# Reading a Binder Interface on a PH Domain, One Mutation at a Time

The target is a PH domain-containing protein from Phaffomycetaceae, with this sequence: MSEIPSTTPTPPPATETILDNEFSLYTKTLTFNVIGRYDPKIDRLLYHTSHCQMYKFGETQEWEKIDYSGVLAIYSRKQNEDEVDLDDIYDHGIIILNRTSPENFSVGLLSKNQSKNLGISEVKVEYQSEYIMLKNVEGDIFGFWVHEEKDRESVYSLIKAIVNRD

The binder is a 64-residue minibinder, and the starting design reads: NSGRSLWELIWEAAQVEDPAERRRRLQEIFREYGLLDLDDPELEAEIIDHLVGYHFPDYEPPPR

Here is the predicted structure of the unmutated complex.
Amino acid sequence: MSEIPSTTPTPPPATETILDNEFSLYTKTLTFNVIGRYDPKIDRLLYHTSHCQMYKFGETQEWEKIDYSGVLAIYSRKQNEDEVDLDDIYDHGIIILNRTSPENFSVGLLSKNQSKNLGISEVKVEYQSEYIMLKNVEGDIFGFWVHEEKDRESVYSLIKAIVNRD
Amino acid sequence: NSGRSLWELIWEAAQVEDPAERRRRLQEIFREYGLLDLDDPELEAEIIDHLVGYHFPDYEPPPR
Repeated sequence: MSEIPSTTPTPPPATETILDNEFSLYTKTLTFNVIGRYDPKIDRLLYHTSHCQMYKFGETQEWEKIDYSGVLAIYSRKQNEDEVDLDDIYDHGIIILNRTSPENFSVGLLSKNQSKNLGISEVKVEYQSEYIMLKNVEGDIFGFWVHEEKDRESVYSLIKAIVNRD
Repeated sequence: NSGRSLWELIWEAAQVEDPAERRRRLQEIFREYGLLDLDDPELEAEIIDHLVGYHFPDYEPPPR
């Protein structure tokens, strides 16, 4: 019986590695273009993960599953450096590319400094148990259940960095 | 496109039960929008199947 040291990894086959990279590129490209037709101000796709189930905290003070689940993406939005658009204040966005119907879920993000400058409520984000909870500027509270456990911290940390930005 | 987003078109094509017809419709959409246009039809089919699996996985949700 030959013993192969556990510290000598075998590199993956070249063909499999190339194909995985190409799938990743096509997935990113598709996601960016789909978002861009929904929100033409998209600037950069910052993060995406394959499966998120949406919840909303209702007026009955209970969490309710809502009919949005699918790819979660977080992206930046183009800003007009010379003018503030008071009808479109968000510099980032979250979208669920919905698989249960063709209607997507979206929520806008802006920094707390921008909320202060505009005299409006802050976007708030918390991570509790398996849920990322977000309160938008209108006071609606949403829950994001990200299926891939490894992605939950990344999603939370990115949203928190966006909303806490100076 | 004028009354429907790219996602609506993809979503509707993805609902087709026949895999060959689903792939054909997705190919038409991707080519129209300049998203995929390869000279290798087997590779193109593999990429489309991967994208369908990413956005519409054959996955049962966990128990509540």

Every structure here is a computer model, and every effect on binding is a prediction scored from such models, not a measurement.

## The middle of helix 3 and its surroundings

Problem: The binder's L51, in helix 3, packs against the target's T27 and L30. Could I trouble you to assess whether L51V is predicted to make this a better or a worse binder?

Solution: A better binder, by prediction, so V51 joins the current lead. V51 still packs on T27 and L30 and now also meets the target's Y26. The smaller side chain probably settles more closely into this nonpolar patch.

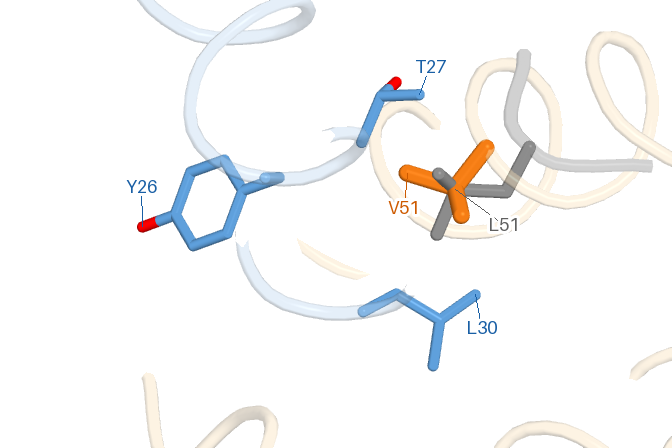
L51V in close-up, with the old side chain in gray, the new one in orange and the target's Y26, T27 and L30 in blue. Here and below, any dashes link polar atoms that lie close in one sampled model; the text follows the consensus of the predictions, so the two can differ.

Problem: L36 sits in the loop after the binder's helix 2, where it packs on the target's Y26. Relative to the current lead, is the L36Q design predicted to be tighter or looser?

Solution: Much looser, according to the model, and L36 stays. The predicted complex is too uncertain for Q36's contacts to be read. A likely reason is that a polar amide is a poor substitute for a greasy side chain against an aromatic ring.

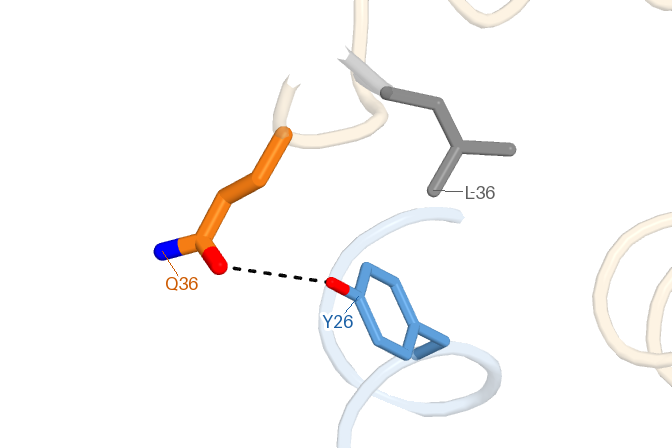
The L36Q mutation beside the target's Y26.

Problem: Now four mutations arrive together: W7Q/F30W/H50M/P57D. In the current lead, W7 in helix 1 packs on the target's V34, L97, N98, P102 and N104, and its side chain H-bonds N104 and the backbone of N98. F30 packs on L30, H50 on F23, and P57 on R99. Is this design predicted to gain or lose affinity?

Solution: It is predicted to lose a great deal of affinity, and the lead is unchanged. No trustworthy placement emerges for any of the four new residues. Glutamine lacks tryptophan's broad aromatic surface, which may contribute, but the four effects can't be separated.

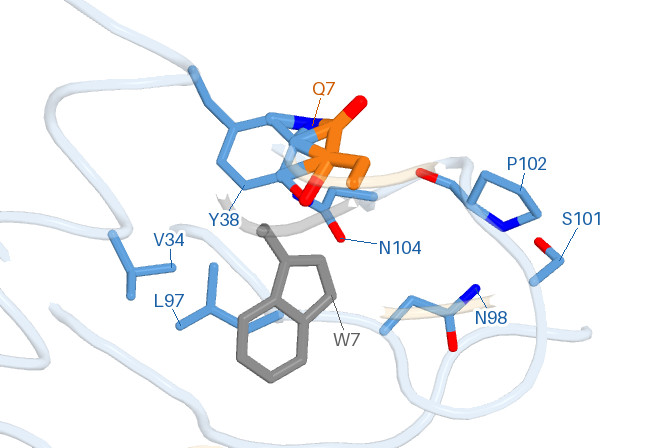
W7Q, drawn with the target's V34, Y38, L97, N98, S101, P102 and N104.

## The end of helix 3

Problem: H55 H-bonds the target's T31 and packs on V71, while its backbone H-bonds R99. Does H55F turn the current lead into a better or a worse binder, as predicted?

Solution: A better one, by prediction, and F55 is carried forward. The backbone H-bond to R99 survives. The ring now packs on T31, V34 and L97, so the H-bond to T31 is exchanged for wider nonpolar contact, which plausibly suits V34 and L97.

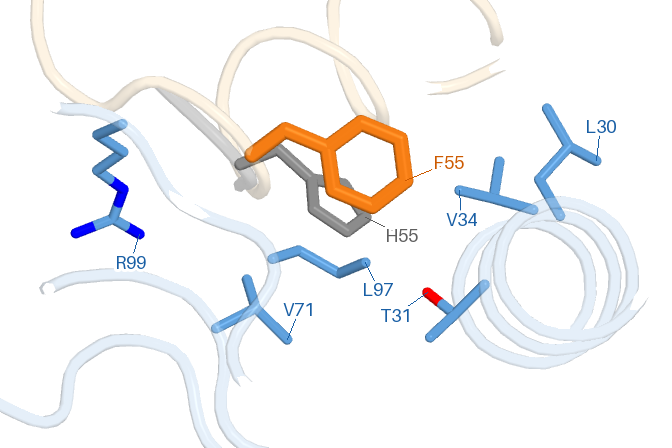
H55F among the target's L30, T31, V34, V71, L97 and R99.

Problem: Next door, Y54 packs on the target's T27, H48, S50 and V71. Its side chain H-bonds H48, and its backbone H-bonds R99. Would you expect Y54E to be predicted tighter or looser than the current lead?

Solution: Far looser in the predictions, so Y54 remains. E54 keeps the backbone H-bond to R99 but packs only on T27. The loss of the aromatic ring's packing, along with the H-bond to H48, probably accounts for the drop.

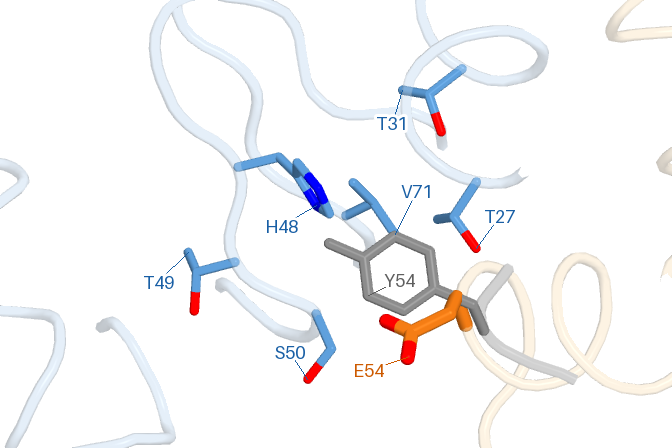
Y54E, with the target's T27, T31, H48, T49, S50 and V71.

Problem: Consider Y33I/I47F/F55Q/F56Y. Y33 packs on the target's R37 and H-bonds it through its backbone. I47 packs on F23 and Y26, F55 on T31, V34 and L97, and F56 on R99; the backbone of F55 also H-bonds R99. Does the combined design gain or lose predicted affinity?

Solution: It loses heavily, by prediction, and none of the four is kept. The model gives no dependable position for the new side chains. Putting polar glutamine where F55 meets V34 and L97 may hurt, though nothing here isolates it from the other three.

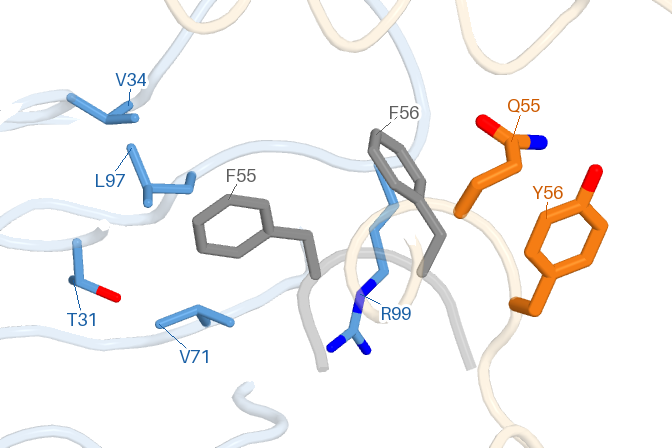
F55Q and F56Y laid onto the earlier design's pose, near the target's T31, V34, V71, L97 and R99.

## The start of helix 3

Problem: E46 lies near the start of helix 3, with only a slight touch on the target's F23. Is the current lead predicted to become a better or a worse binder with E46R?

Solution: A worse binder, the model suggests, so E46 stays for now. R46 lightly grazes both L19 and F23, slightly more than glutamate manages. These contacts don't explain the decline.

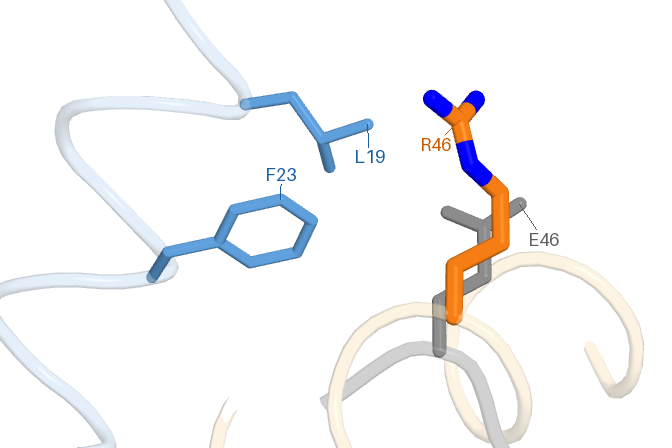
E46R and the nearby target residues L19 and F23.

Problem: The same mutation returns in company: I10L/V16I/E46R/I47V. I10, in helix 1, brushes the target's V34; V16, in a loop, has no steady contact with the target; E46 grazes F23; and I47 packs on F23 and Y26. Is this design predicted to bind more tightly or more loosely than the current lead?

Solution: More tightly, by prediction, and all four mutations enter the lead. R46 now packs properly on L19 and F23, while V47 keeps F23 and Y26. L10 still only brushes V34, and I16 remains without steady contact. Elsewhere, the binder's L38 gains packing on Y26. The fuller contact from arginine's long side chain may help, but the gain belongs to the group.

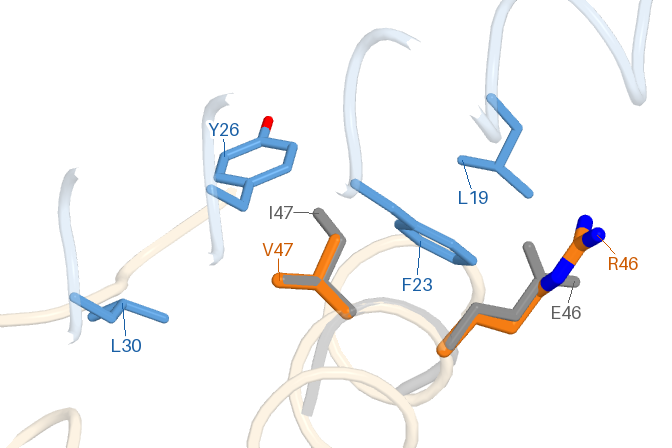
I47V and E46R against the target's L19, F23, Y26 and L30.

## The N-terminus and helix 1

Problem: S2 sits in the loose N-terminal stretch, with no steady contact with the target. Does S2N gain or lose predicted affinity?

Solution: Neither; the predicted affinity matches the current lead, which keeps S2. N2 finds no steady contact either. One small polar residue replacing another away from the interface would be expected to matter little.

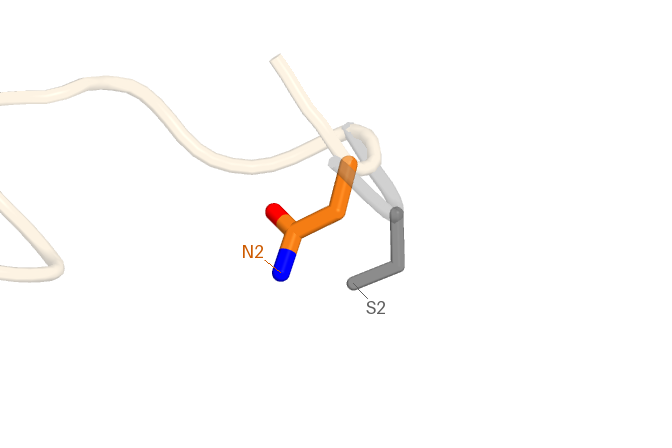
S2N, at a position with no target residue close enough to draw.

Problem: L10 slightly touches the target's V34. If L10I restores the isoleucine found here in the starting design, is the result predicted to be a better or a worse binder?

Solution: A much worse one, in the predictions, so L10 stays. I10 itself lightly touches L30 and V34, which explains little. The changes lie further off: F55 trades V34 for V71, and the backbone H-bond from Y33 to R37 disappears, although Y54 gains an H-bond to the backbone of T49. Perhaps isoleucine's different shape disturbs how the helices pack together.

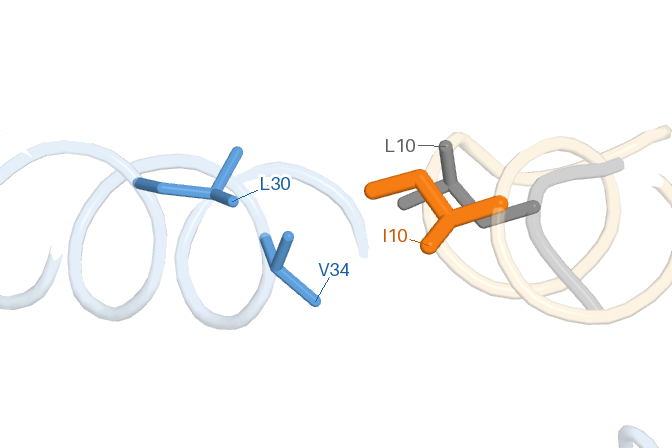
L10I, shown with the target's L30 and V34.

## Position 54 revisited, with W7

Problem: In the updated lead, Y54 still packs on T27, H48, S50 and V71, H-bonds H48 through its side chain, and H-bonds R99 through its backbone. Is Y54E predicted to be tighter or looser in this new setting?

Solution: Neither; predicted affinity is about level, and Y54 is retained. This time E54 H-bonds both H48 and S50, packs on S50 and keeps the backbone H-bond to R99. Those polar contacts plausibly compensate for the lost ring. The same mutation can therefore fare differently as its surroundings change.

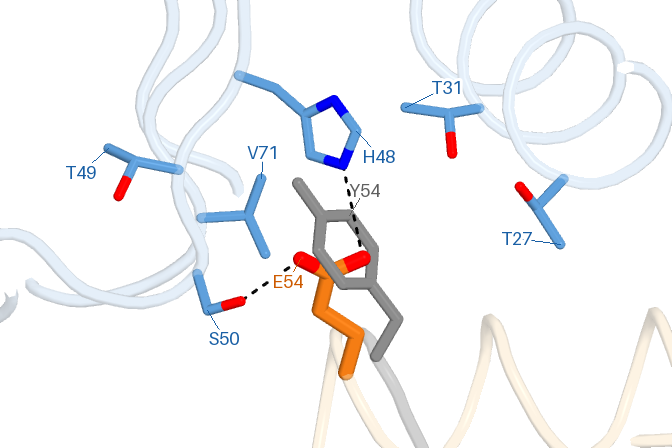
Y54E in the updated lead, with the target's T27, T31, H48, T49, S50 and V71.

Problem: What if that same tyrosine becomes a small nonpolar residue? Does Y54V gain or lose affinity in the predictions?

Solution: It loses a large amount, by prediction, and is not adopted. V54 packs only on T27, with its backbone still H-bonded to R99. Valine is too small to replace the ring's packing and has no polar group to H-bond H48, a likely reason for the fall.

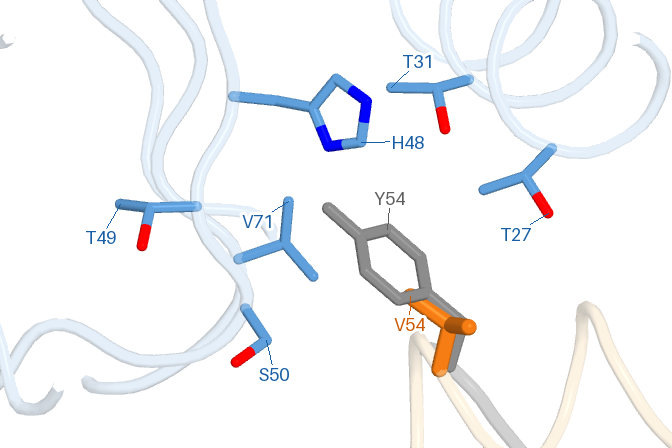
Y54V beside the target's T27, T31, H48, T49, S50 and V71.

Problem: W7 packs on the target's V34, L97, N98, P102 and N104, with side-chain H-bonds to N104 and the backbone of N98. Does W7Y, which keeps an aromatic ring, give a better or a worse predicted binder?

Solution: A far worse binder, by prediction, so W7 stays. Y7 still packs on V34, L97, N98 and N104 and H-bonds the backbones of L97 and N98. It loses P102 and the H-bond to N104. Tyrosine's smaller ring system probably fills this site less well.

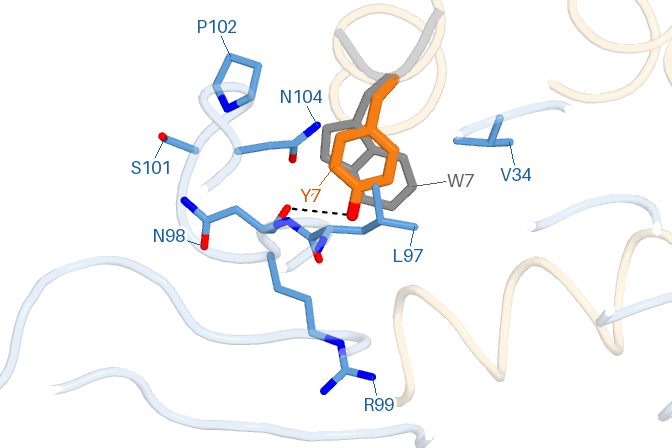
W7Y, surrounded by the target's V34, L97, N98, R99, S101, P102 and N104.

Problem: Next comes L6S/L38Y/H50F/Y54F. L6 packs on the target's V34 and R37, L38 on Y26, and H50 on F23, while Y54 has the contacts described above. Is the four-mutation design predicted to be tighter or looser than the current lead?

Solution: Much looser, as modelled, and all four are set aside. The new residues have no reliable placement. Serine's small polar side chain is a weak replacement for L6's nonpolar bulk, which may play a part, but the blame can't be divided.

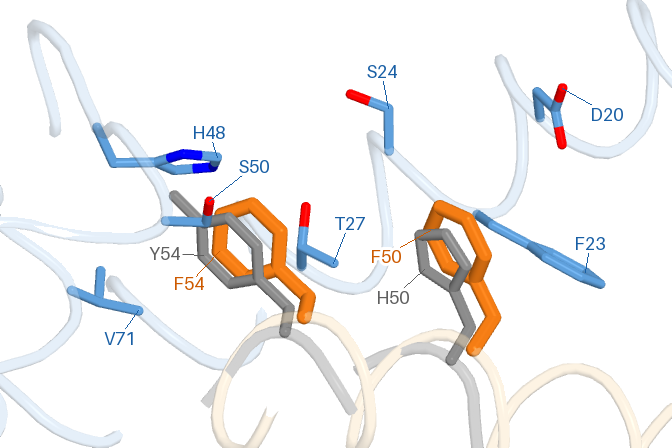
Y54F and H50F, with the target's D20, F23, S24, T27, H48, S50 and V71.

Problem: Y54F on its own removes just the hydroxyl from the tyrosine. Does it gain or lose predicted affinity?

Solution: It loses a great deal, by prediction, and Y54 remains. F54 still packs on T27, H48, S50 and V71, but the H-bonds to H48 and R99 are gone. F55 also leaves V34 for L30 and V71. Since the packing at position 54 survives, losing the polar hydroxyl is the likelier trigger.

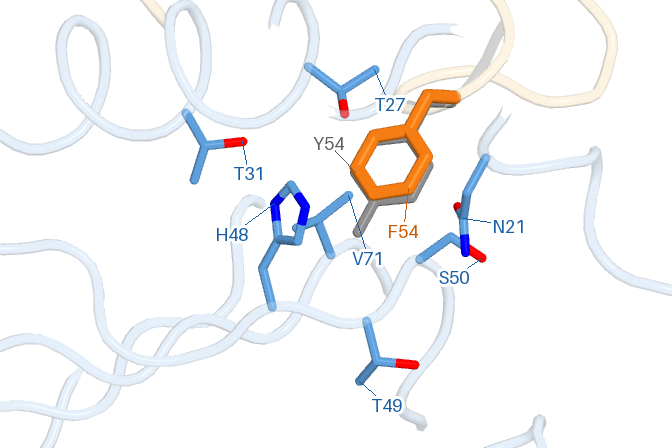
Y54F, with the target's N21, T27, T31, H48, T49, S50 and V71.

## Helix 3 again, then helix 2

Problem: L43, in helix 3, lightly touches the target's L19, E22 and Y26. Does L43E make a better or a worse binder, as predicted?

Solution: A worse binder, by prediction, so L43 is kept. E43 has no steady contact, and L38 loses its packing on Y26. Placing a negative charge near the target's E22 probably causes repulsion.

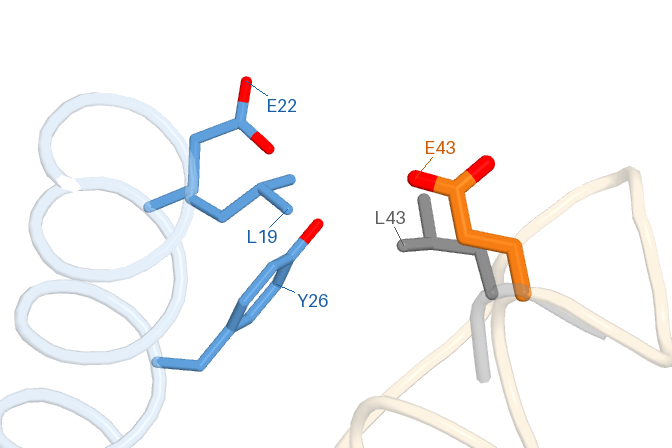
L43E near the target's L19, E22 and Y26.

Problem: V47 packs on the target's F23 and Y26. Is V47A predicted to be tighter or looser?

Solution: Looser, in the model's estimate, and V47 stays. A47 still reaches F23 and Y26, but F55 gives up V34 for L30 and V71. Alanine's smaller side chain probably leaves this nonpolar contact less well filled.

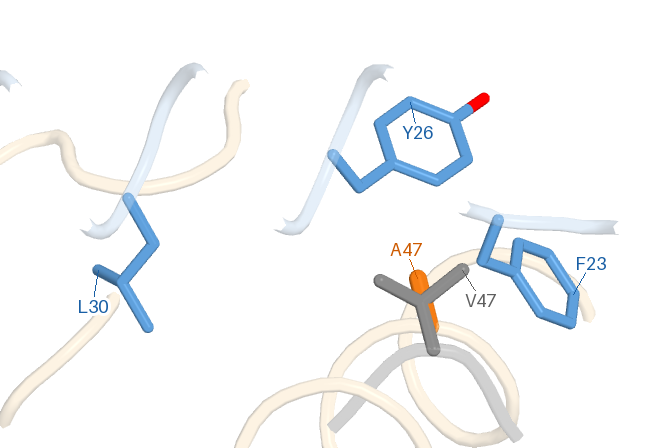
V47A facing the target's F23, Y26 and L30.

Problem: F30, in helix 2, packs on the target's L30. Does trimming it with F30V gain or lose predicted affinity?

Solution: Neither gain nor loss is predicted, and the lead keeps F30. V30 has no steady contact, but L36 and F55 both move onto L30, with L36 leaving Y26. The backbone of L35 also gains an H-bond to N33. These nonpolar neighbours may cover for the missing ring.

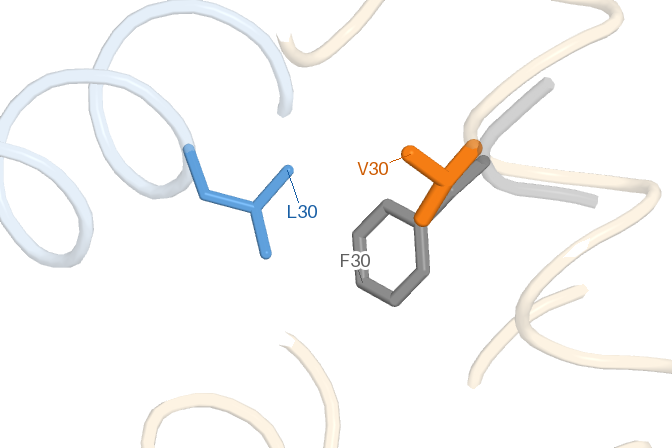
F30V and the target's L30.

Problem: Finally, take L6H/L10A/L35T/V51I. L6 packs on V34 and R37, L10 slightly touches V34, L35 packs on N33, and V51 packs on Y26 and L30. Is this predicted to be a better or a worse binder?

Solution: A far worse one, by prediction, and none is adopted. H6 packs on and H-bonds R37 but loses V34; A10 has no steady contact; T35 shifts to L30; I51 keeps Y26 and L30. Meanwhile, F55 leaves V34, W7 loses its packing on N98, and Y54 loses its backbone H-bond to R99. Reduced nonpolar bulk in helix 1 may contribute, but the mutations can't be ranked.

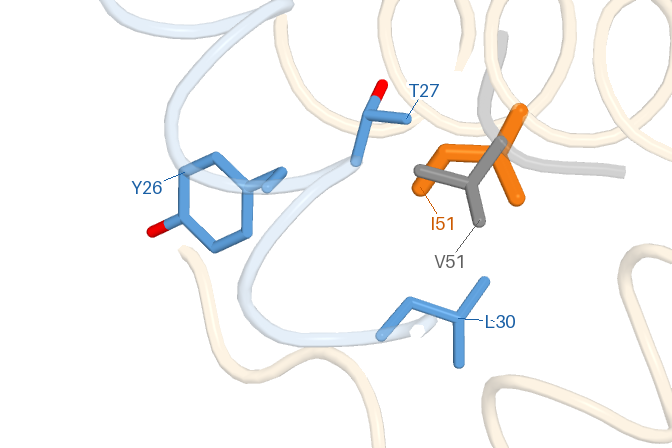
V51I, with the target's Y26, T27 and L30.

The best design overall is therefore the one carrying I10L/V16I/E46R/I47V/L51V/H55F, predicted to bind far better than the starting design: NSGRSLWELLWEAAQIEDPAERRRRLQEIFREYGLLDLDDPELEARVIDHVVGYFFPDYEPPPR

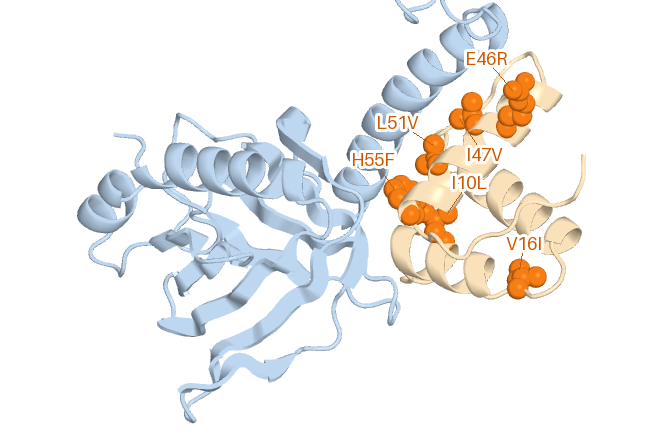
The whole final complex, with the target in pale blue, the binder in pale orange and the side chains that differ from the start as orange spheres.

## What this target wants from a binder

The predictions favor a mostly nonpolar binder face with a few well-placed polar groups. At position 7, keep tryptophan: even tyrosine is predicted to cost a lot. At position 55, phenylalanine suits the target's T31, V34 and L97 better than histidine. Several weaker designs also see F55 drift away from V34, though that is an association, not a proven cause.

Position 54 needs a side chain that can H-bond the target's H48. Tyrosine does so while packing broadly; glutamate matches it only in the later lead, where it makes that H-bond. Phenylalanine and valine can't, and both fare far worse.

Along helix 3, valine is favored over leucine at 51, and valine over alanine at 47. Leucine belongs at 36, facing Y26, and at 43, where glutamate is disfavored near E22. Leucine is also strongly favored over isoleucine at 10, despite its slight contact with the target. Arginine at 46 remains uncertain: it does worse alone, yet belongs to a group that does better.

Positions 2 and 30 look more forgiving of the single changes tried. Avoid polar replacements in the greasy patches, lost bulk at W7 and V47, and large bundles of mutations, whose failures teach little about any one residue.